A tyrosine on one of the target's helices lies at the heart of this site, with arginines nearby on the same helix and in a neighbouring loop. The target is a PadR N-terminal domain-containing transcription regulator from Gemmatimonadaceae, and the binder is a nanobody. All structures and binding changes here are computed, not measured.

Target sequence: MPNTANELQEPAEYLPLSPQDFQVLMVLFDQPLHGYGIVKAASDGSSKPVLDLGSLYRIISRLIKRGLIQAAPVEQPSSKRQRRYYRATDLGKRVARAEAVRLRELLRSKQAELLWEKP

Starting nanobody: QVQLQESGGGLVQPGGSLRLSCAASGSDVSLNVLGWYRQVPGKERELVATIADDGETYFADSARGRFTISRGNAKNTVYLQMNNLKPEDTAVYYCWSLNIWSNEDDTWGQGTQVTVSS

Modelled complex:
Amino acid sequence: MPNTANELQEPAEYLPLSPQDFQVLMVLFDQPLHGYGIVKAASDGSSKPVLDLGSLYRIISRLIKRGLIQAAPVEQPSSKRQRRYYRATDLGKRVARAEAVRLRELLRSKQAELLWEKP
Amino acid sequence: QVQLQESGGGLVQPGGSLRLSCAASGSDVSLNVLGWYRQVPGKERELVATIADDGETYFADSARGRFTISRGNAKNTVYLQMNNLKPEDTAVYYCWSLNIWSNEDDTWGQGTQVTVSS
């Protein structure tokens, strides 16, 4: 059983994530992105994105302070504006997986099935 | 301990233009995200535009295409150029600063009134 004194932080201690925090963490799960890239990725494939443009940098700040994302060195062409990239940390990836599991279990309940059968 | 001072607000007719300025002092803000929010009485403060330390900009839908945001060479000043102003742009505009790398809270200016009226 992990403990916080000498081992990895327990992902469950970070849950639940706000919808916005979870969305940002998900789009960074397998690739680094810069700020605008995060907003764009969060909008793809979704009819209603939960990411609020006004909150973008507050979300990034919160996730950095919690150790879930960090700055990422990404090679960029010298002919283009140099952008700051972010990536999920190992802890961030584990927290994202734990939140996905938590939400899946919540949404598998009989009560929840009635809420979304007929959108 | 960042301190923000807005200027440039005022009364303007619909279709007109106005340029807001904000000067940061008290601390080095070169790595901060700077921006502008606005608030209509009785409503929550809403984002207008931001500019990050790397020059990346974001605009609310209501501002996109009509407003531009820029940052001074020393990175301690931010400007909001507002064109084709509409009555619904009437609000108190607040300068805003956030250091995403520190534990400090974000900082707000005092606000400057923009009134668009025919």

Numbering runs sequentially along each chain, not by an antibody scheme. Every replacement is made in the nanobody, on the best design so far, called the baseline.

## Design 1: Asp106Gln

Asp106 in CDR3 forms a salt bridge with the target's Arg58. Can a neutral amide stand in? The design ranks lower, with no reliable placement on the target. Glutamine can hydrogen bond, but the missing negative charge probably matters.

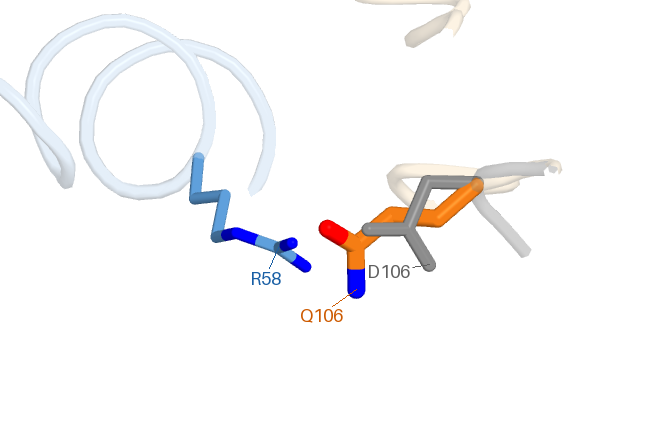
Asp106Gln laid onto the baseline's pose near Arg58, with the old side chain gray, the new one orange and target residues blue. The close-ups each come from a single predicted structure, whose polar contacts are dashed; some don't hold up in repeat predictions, and the text doesn't count them.

## Design 2: Asp54Lys

Asp54 in CDR2 hydrogen bonds through its backbone to the target's Arg81, and also bonds to the backbone of Arg84. What does reversing its charge do? Predicted binding is reduced, and the complex is uncertain. This arginine-rich loop may repel lysine.

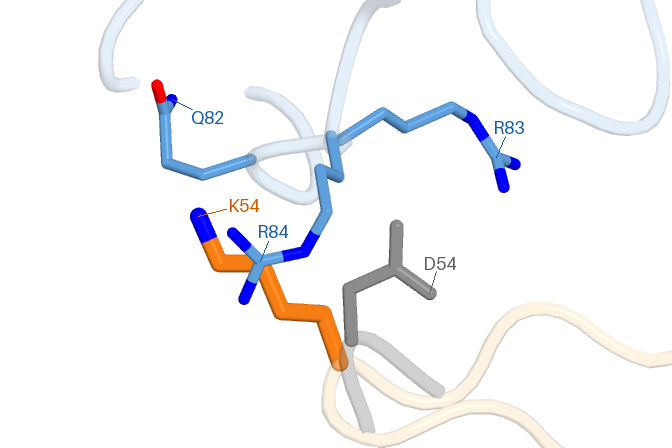
Asp54Lys laid onto the baseline's pose beside the target's Gln82, Arg83 and Arg84.

## Design 3: Trp96Phe/Asn103Glu

In CDR3, Trp96 grazes the target's Tyr57 and Arg58, and Asn103 brushes Lys65. How do a smaller ring and an added acid fare? Together they are predicted to impair binding, leaving no dependable pose. Such faint original contacts do not explain the loss, and either replacement could be responsible.

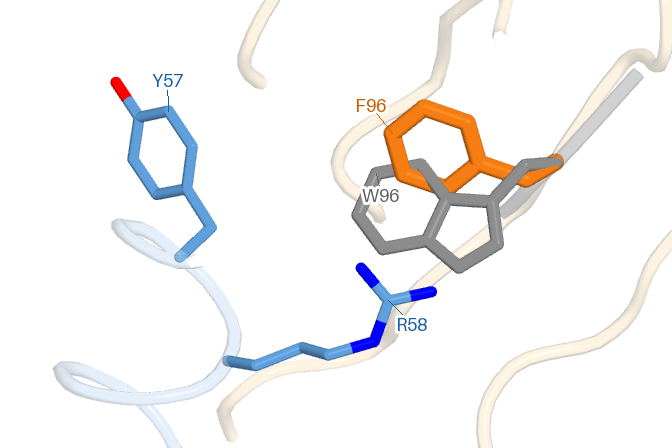
Trp96Phe near the target's Tyr57 and Arg58.

## Design 4: Glu56Ile/Ile100Val

Glu56 in CDR2 hydrogen bonds to the target's His34 and the Tyr36 backbone, and rests against Gly35 and Tyr36. Ile100 in CDR3 packs against Tyr57, Ser61 and Tyr86. What if both become small, branched hydrophobes? The pair ranks lower and has no trustworthy pose. Lost hydrogen bonds or thinner packing could account for it.

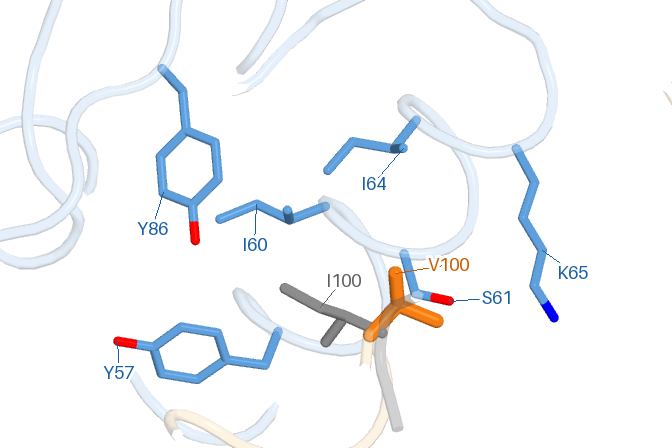
Ile100Val among the target's Tyr57, Ser61, Ile64 and Tyr86.

## Design 5: Glu56Arg

Could arginine, long and polar, take over Glu56's bonds to the target's His34 and Tyr36? The replacement is predicted to impair binding, and the docking is unclear. Arginine donates hydrogen bonds where glutamate accepts them, and its charge likely clashes with the nearby basic loop.

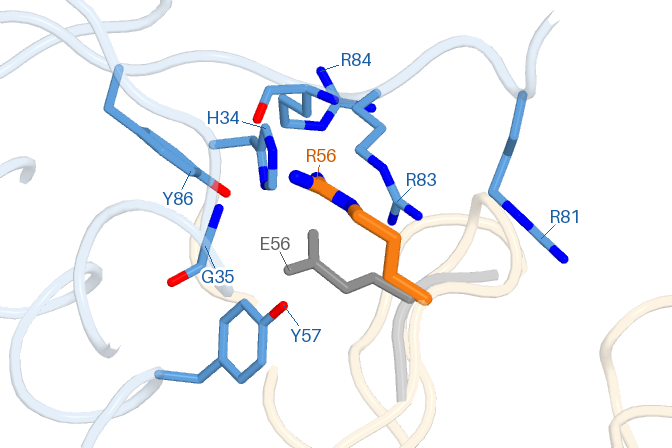
Glu56Arg laid onto the baseline's pose near the target's His34, Gly35 and Arg83.

## Design 6: Asp53Glu

Asp53 in CDR2 makes a salt bridge with the target's Arg84. What comes of lengthening it while keeping the charge? Predicted binding is reduced, and no convincing pose emerges. The bridge may depend on aspartate's short reach.

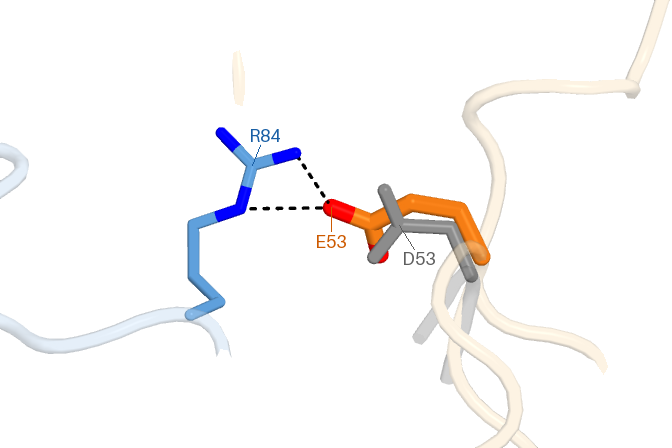
Asp53Glu beside the target's Arg84.

## Design 7: Asp53Trp/Ile100Ser

Asp53 pairs with the target's Arg84, while Ile100 covers Tyr57, Ser61 and Tyr86. Can a large ring and a small hydroxyl serve instead? This design ranks lower, its placement unresolved. It gives up both an acid and a hydrophobic side chain, and their shares of the loss cannot be separated.

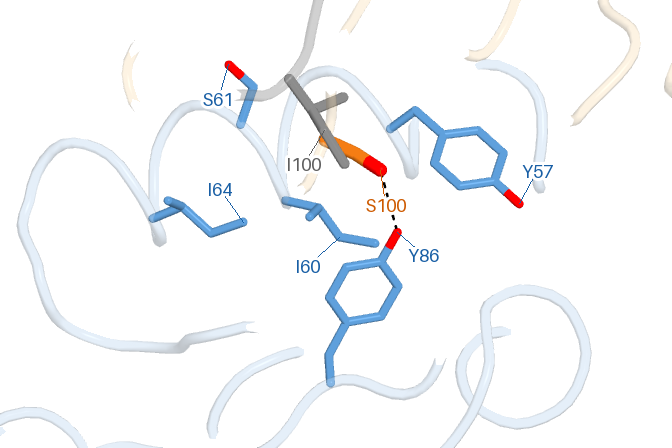
Ile100Ser facing the target's Tyr57, Ser61, Ile64 and Tyr86.

## Design 8: Val33Trp/Ile100Ser

Val33 in CDR1 and Ile100 both lean on the target's Tyr57. What happens when one grows and the other shrinks? Predicted binding is reduced, with no settled pose. Tryptophan may crowd the tyrosine, serine may leave a gap, or both.

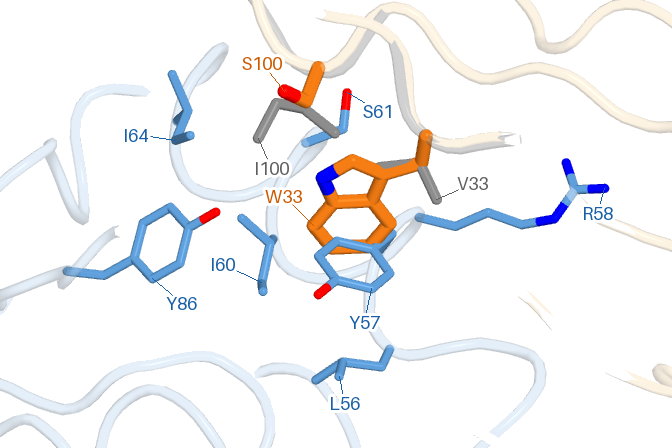
Val33Trp/Ile100Ser laid onto the baseline's pose around the target's Tyr57, Ser61 and Tyr86.

## Design 9: Glu56Ile

How does isoleucine do on its own in place of Glu56, the partner of the target's His34, Gly35 and Tyr36? It ranks lower, without a reliable complex. As with arginine, the likely problem is the loss of a hydrogen-bond acceptor. This replacement could explain design 4 by itself, so valine's effect at 100 remains unknown.

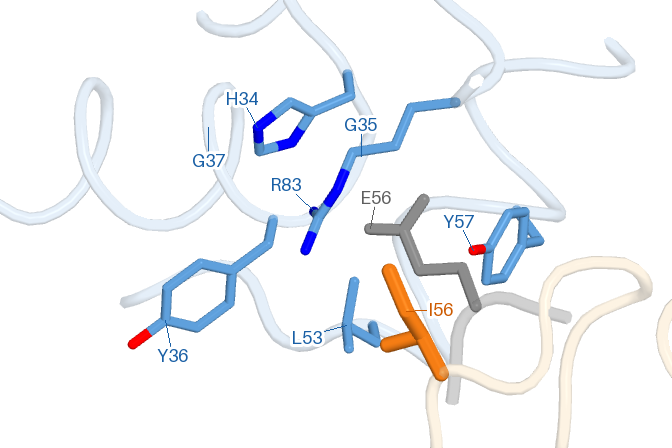
Glu56Ile near the target's His34, Gly35 and Tyr36.

## Design 10: Asp106Pro

Would a rigid proline suit the spot where Asp106 meets the target's Arg58? It is predicted to impair binding, and the pose is doubtful. Like glutamine, proline offers no charge, and it may also distort CDR3.

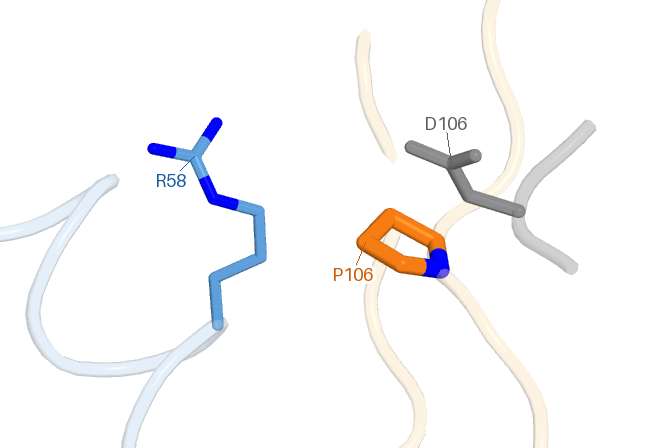
Asp106Pro near the target's Arg58.

## Design 11: Ile100Phe/Ser102Gln

Ile100 sits against the target's Tyr57, Ser61 and Tyr86, and the backbone of Ser102 in CDR3 hydrogen bonds to Lys65. What does enlarging both achieve? The design ranks lower and cannot be placed with confidence. Phenylalanine may be too bulky, though glutamine could also contribute.

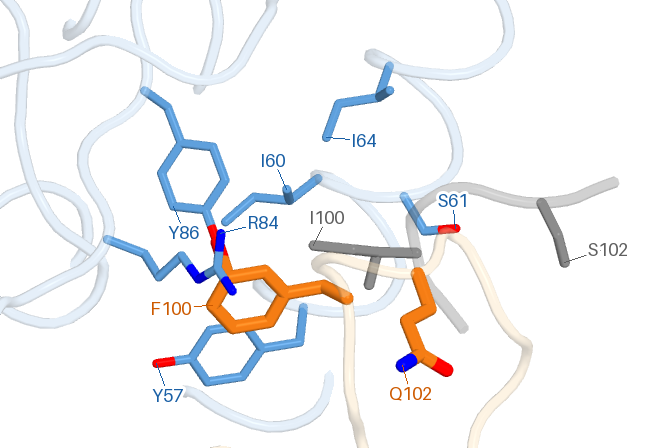
Ile100Phe/Ser102Gln with the target's Tyr57, Ser61, Ile64 and Tyr86.

## Design 12: Thr50Met/Ser102His

Thr50 in CDR2 only just reaches the target's Tyr57, and Ser102 holds Lys65 through its backbone. How do larger side chains fare here? Predicted binding is greatly improved, and this becomes the baseline.

Met50 packs against Tyr57, while His102 keeps the backbone bond. The nanobody's Asp54 now rests on Arg84 and its Tyr58 hydrogen bonds to Tyr57, although Glu56 loses His34 and Gly35, and Tyr58 loses Val39. Methionine filling space beside the tyrosine is a plausible cause, but neither replacement is tested alone.

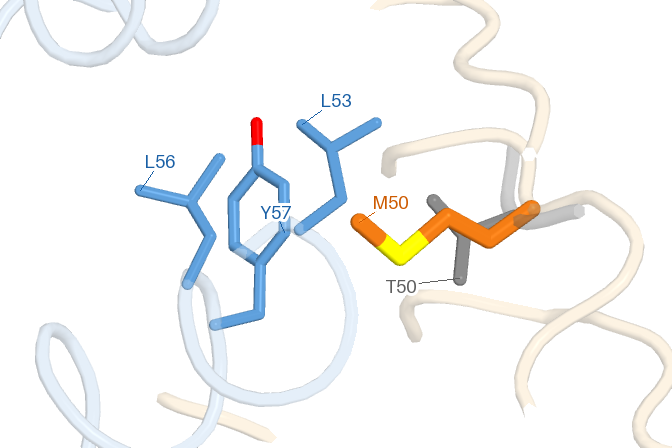
Thr50Met beside the target's Leu53, Leu56 and Tyr57.

## Design 13: Asp106Glu

Asp106 still pairs with the target's Arg58. What does a longer acid do at this position? It ranks higher and is carried forward. Glu106 keeps the salt bridge, perhaps with more comfortable geometry. Set against glutamine and proline, this suggests that charge is the key requirement. Unlike position 53, this one accepts the extra length.

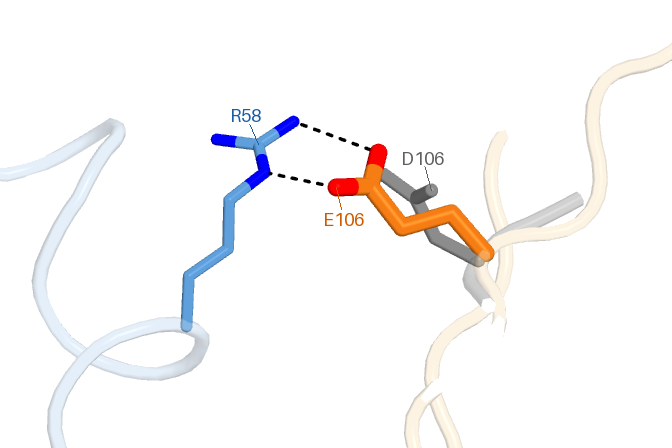
Asp106Glu beside the target's Arg58.

## Design 14: Ile100Thr

In this baseline, Ile100 packs against the target's Tyr57, Ser61, Ile64 and Tyr86. Can threonine, also branched but smaller and polar, fill the role? Predicted binding is sharply reduced, and the pose is no longer dependable. With Ile100 replaced alone, the inference is firmer: this largely hydrophobic patch seems to need a well-fitted nonpolar side chain.

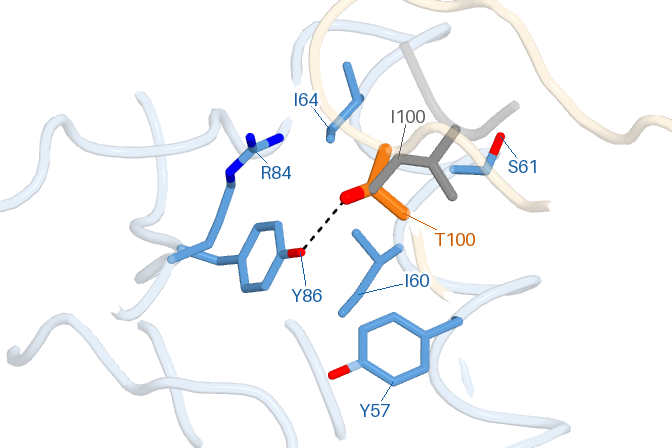
Ile100Thr among the target's Tyr57, Ser61, Ile64 and Tyr86.

## Design 15: Gly55His

Gly55 in CDR2 lies just within reach of the target's Arg81. Does giving it a side chain matter? Predicted binding is essentially unchanged, so the baseline keeps glycine. Histidine also only skims Arg81, probably because the position is at the rim of the interface.

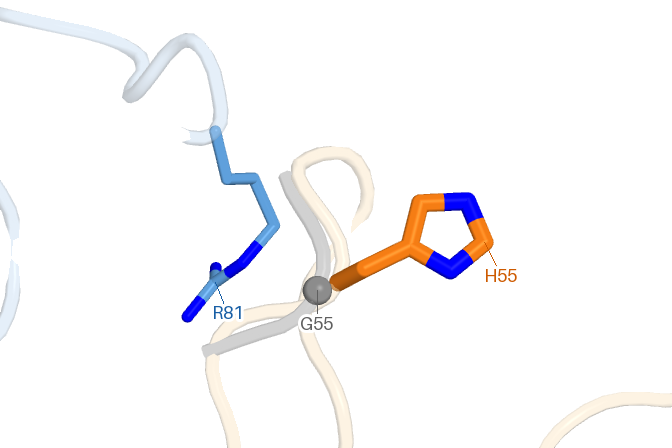
Gly55His near the target's Arg81.

## Design 16: Tyr58Phe/His102Ser

The nanobody's Tyr58 in CDR2 packs against the target's Gly35, Tyr36, Leu56 and Tyr57, and hydrogen bonds to Tyr57 and the Tyr36 backbone. His102 by now has no stable contact. What follows from removing the hydroxyl and restoring serine? The pair is predicted to improve binding and is kept.

Phe58 gives up the hydrogen bonds but retains the packing and adds Leu53, while Ser102 regains the backbone bond to Lys65. The nanobody's Asp53 now packs on Arg84, and Glu56 trades a salt bridge with Arg83 for bonds to His34 and the Gly35 backbone. A nonpolar ring may suit the leucines better, though the credit cannot be divided. Histidine at 102 appears dispensable.

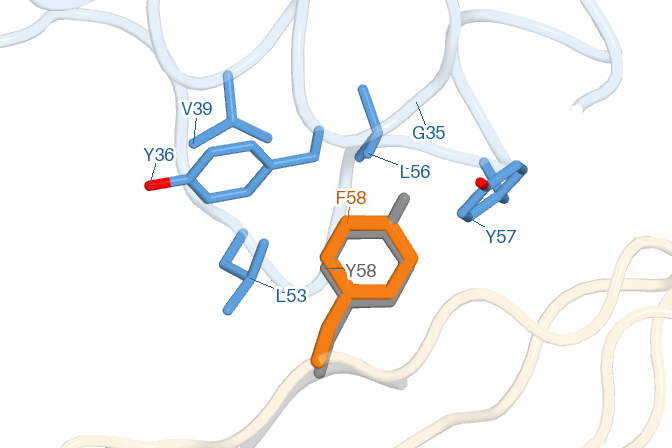
Tyr58Phe among the target's Gly35, Tyr36, Leu53, Leu56 and Tyr57.

## What the target wants

Design 16 is the best overall. Carrying Thr50Met/Tyr58Phe/Asp106Glu, it ranks far higher than the start and has a confidently predicted interface.

Final nanobody: QVQLQESGGGLVQPGGSLRLSCAASGSDVSLNVLGWYRQVPGKERELVAMIADDGETFFADSARGRFTISRGNAKNTVYLQMNNLKPEDTAVYYCWSLNIWSNEDETWGQGTQVTVSS

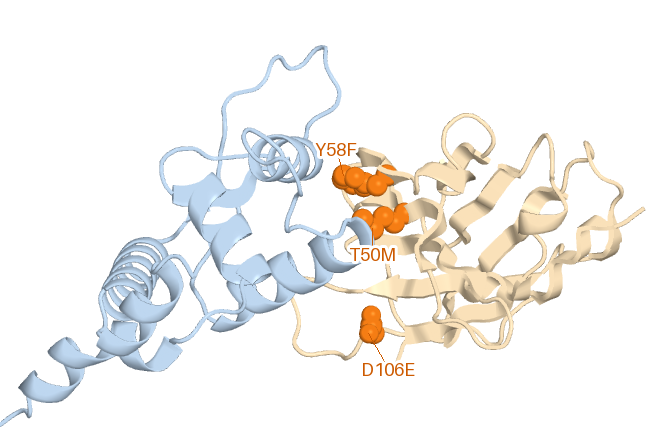
The final complex, with the target pale blue, the nanobody pale orange and side chains that differ from the start as orange spheres.

The predictions favor a snug hydrophobic collar around the target's Tyr57, supplied by the nanobody's Val33, Met50, Ala52, Phe58, Leu98 and Ile100. Met50 and Phe58 also reach the target's Leu53. Trp101, never varied, extends the packing to Ile64, Ala71, Arg84 and Tyr86.

Around this core, they favor acids matched to their partners: a short Asp53 for the target's Arg84, Asp54 along the arginine loop, Glu56 for His34 and the adjoining backbone, and a longer Glu106 for Arg58. Serine suffices at 102, where the backbone makes the contact, and 55 tolerates histidine without gain.

The predictions argue against positive charge at 54 or 56, a hydrophobe at 56, a longer side chain at 53, an uncharged residue at 106 and a small polar one at 100.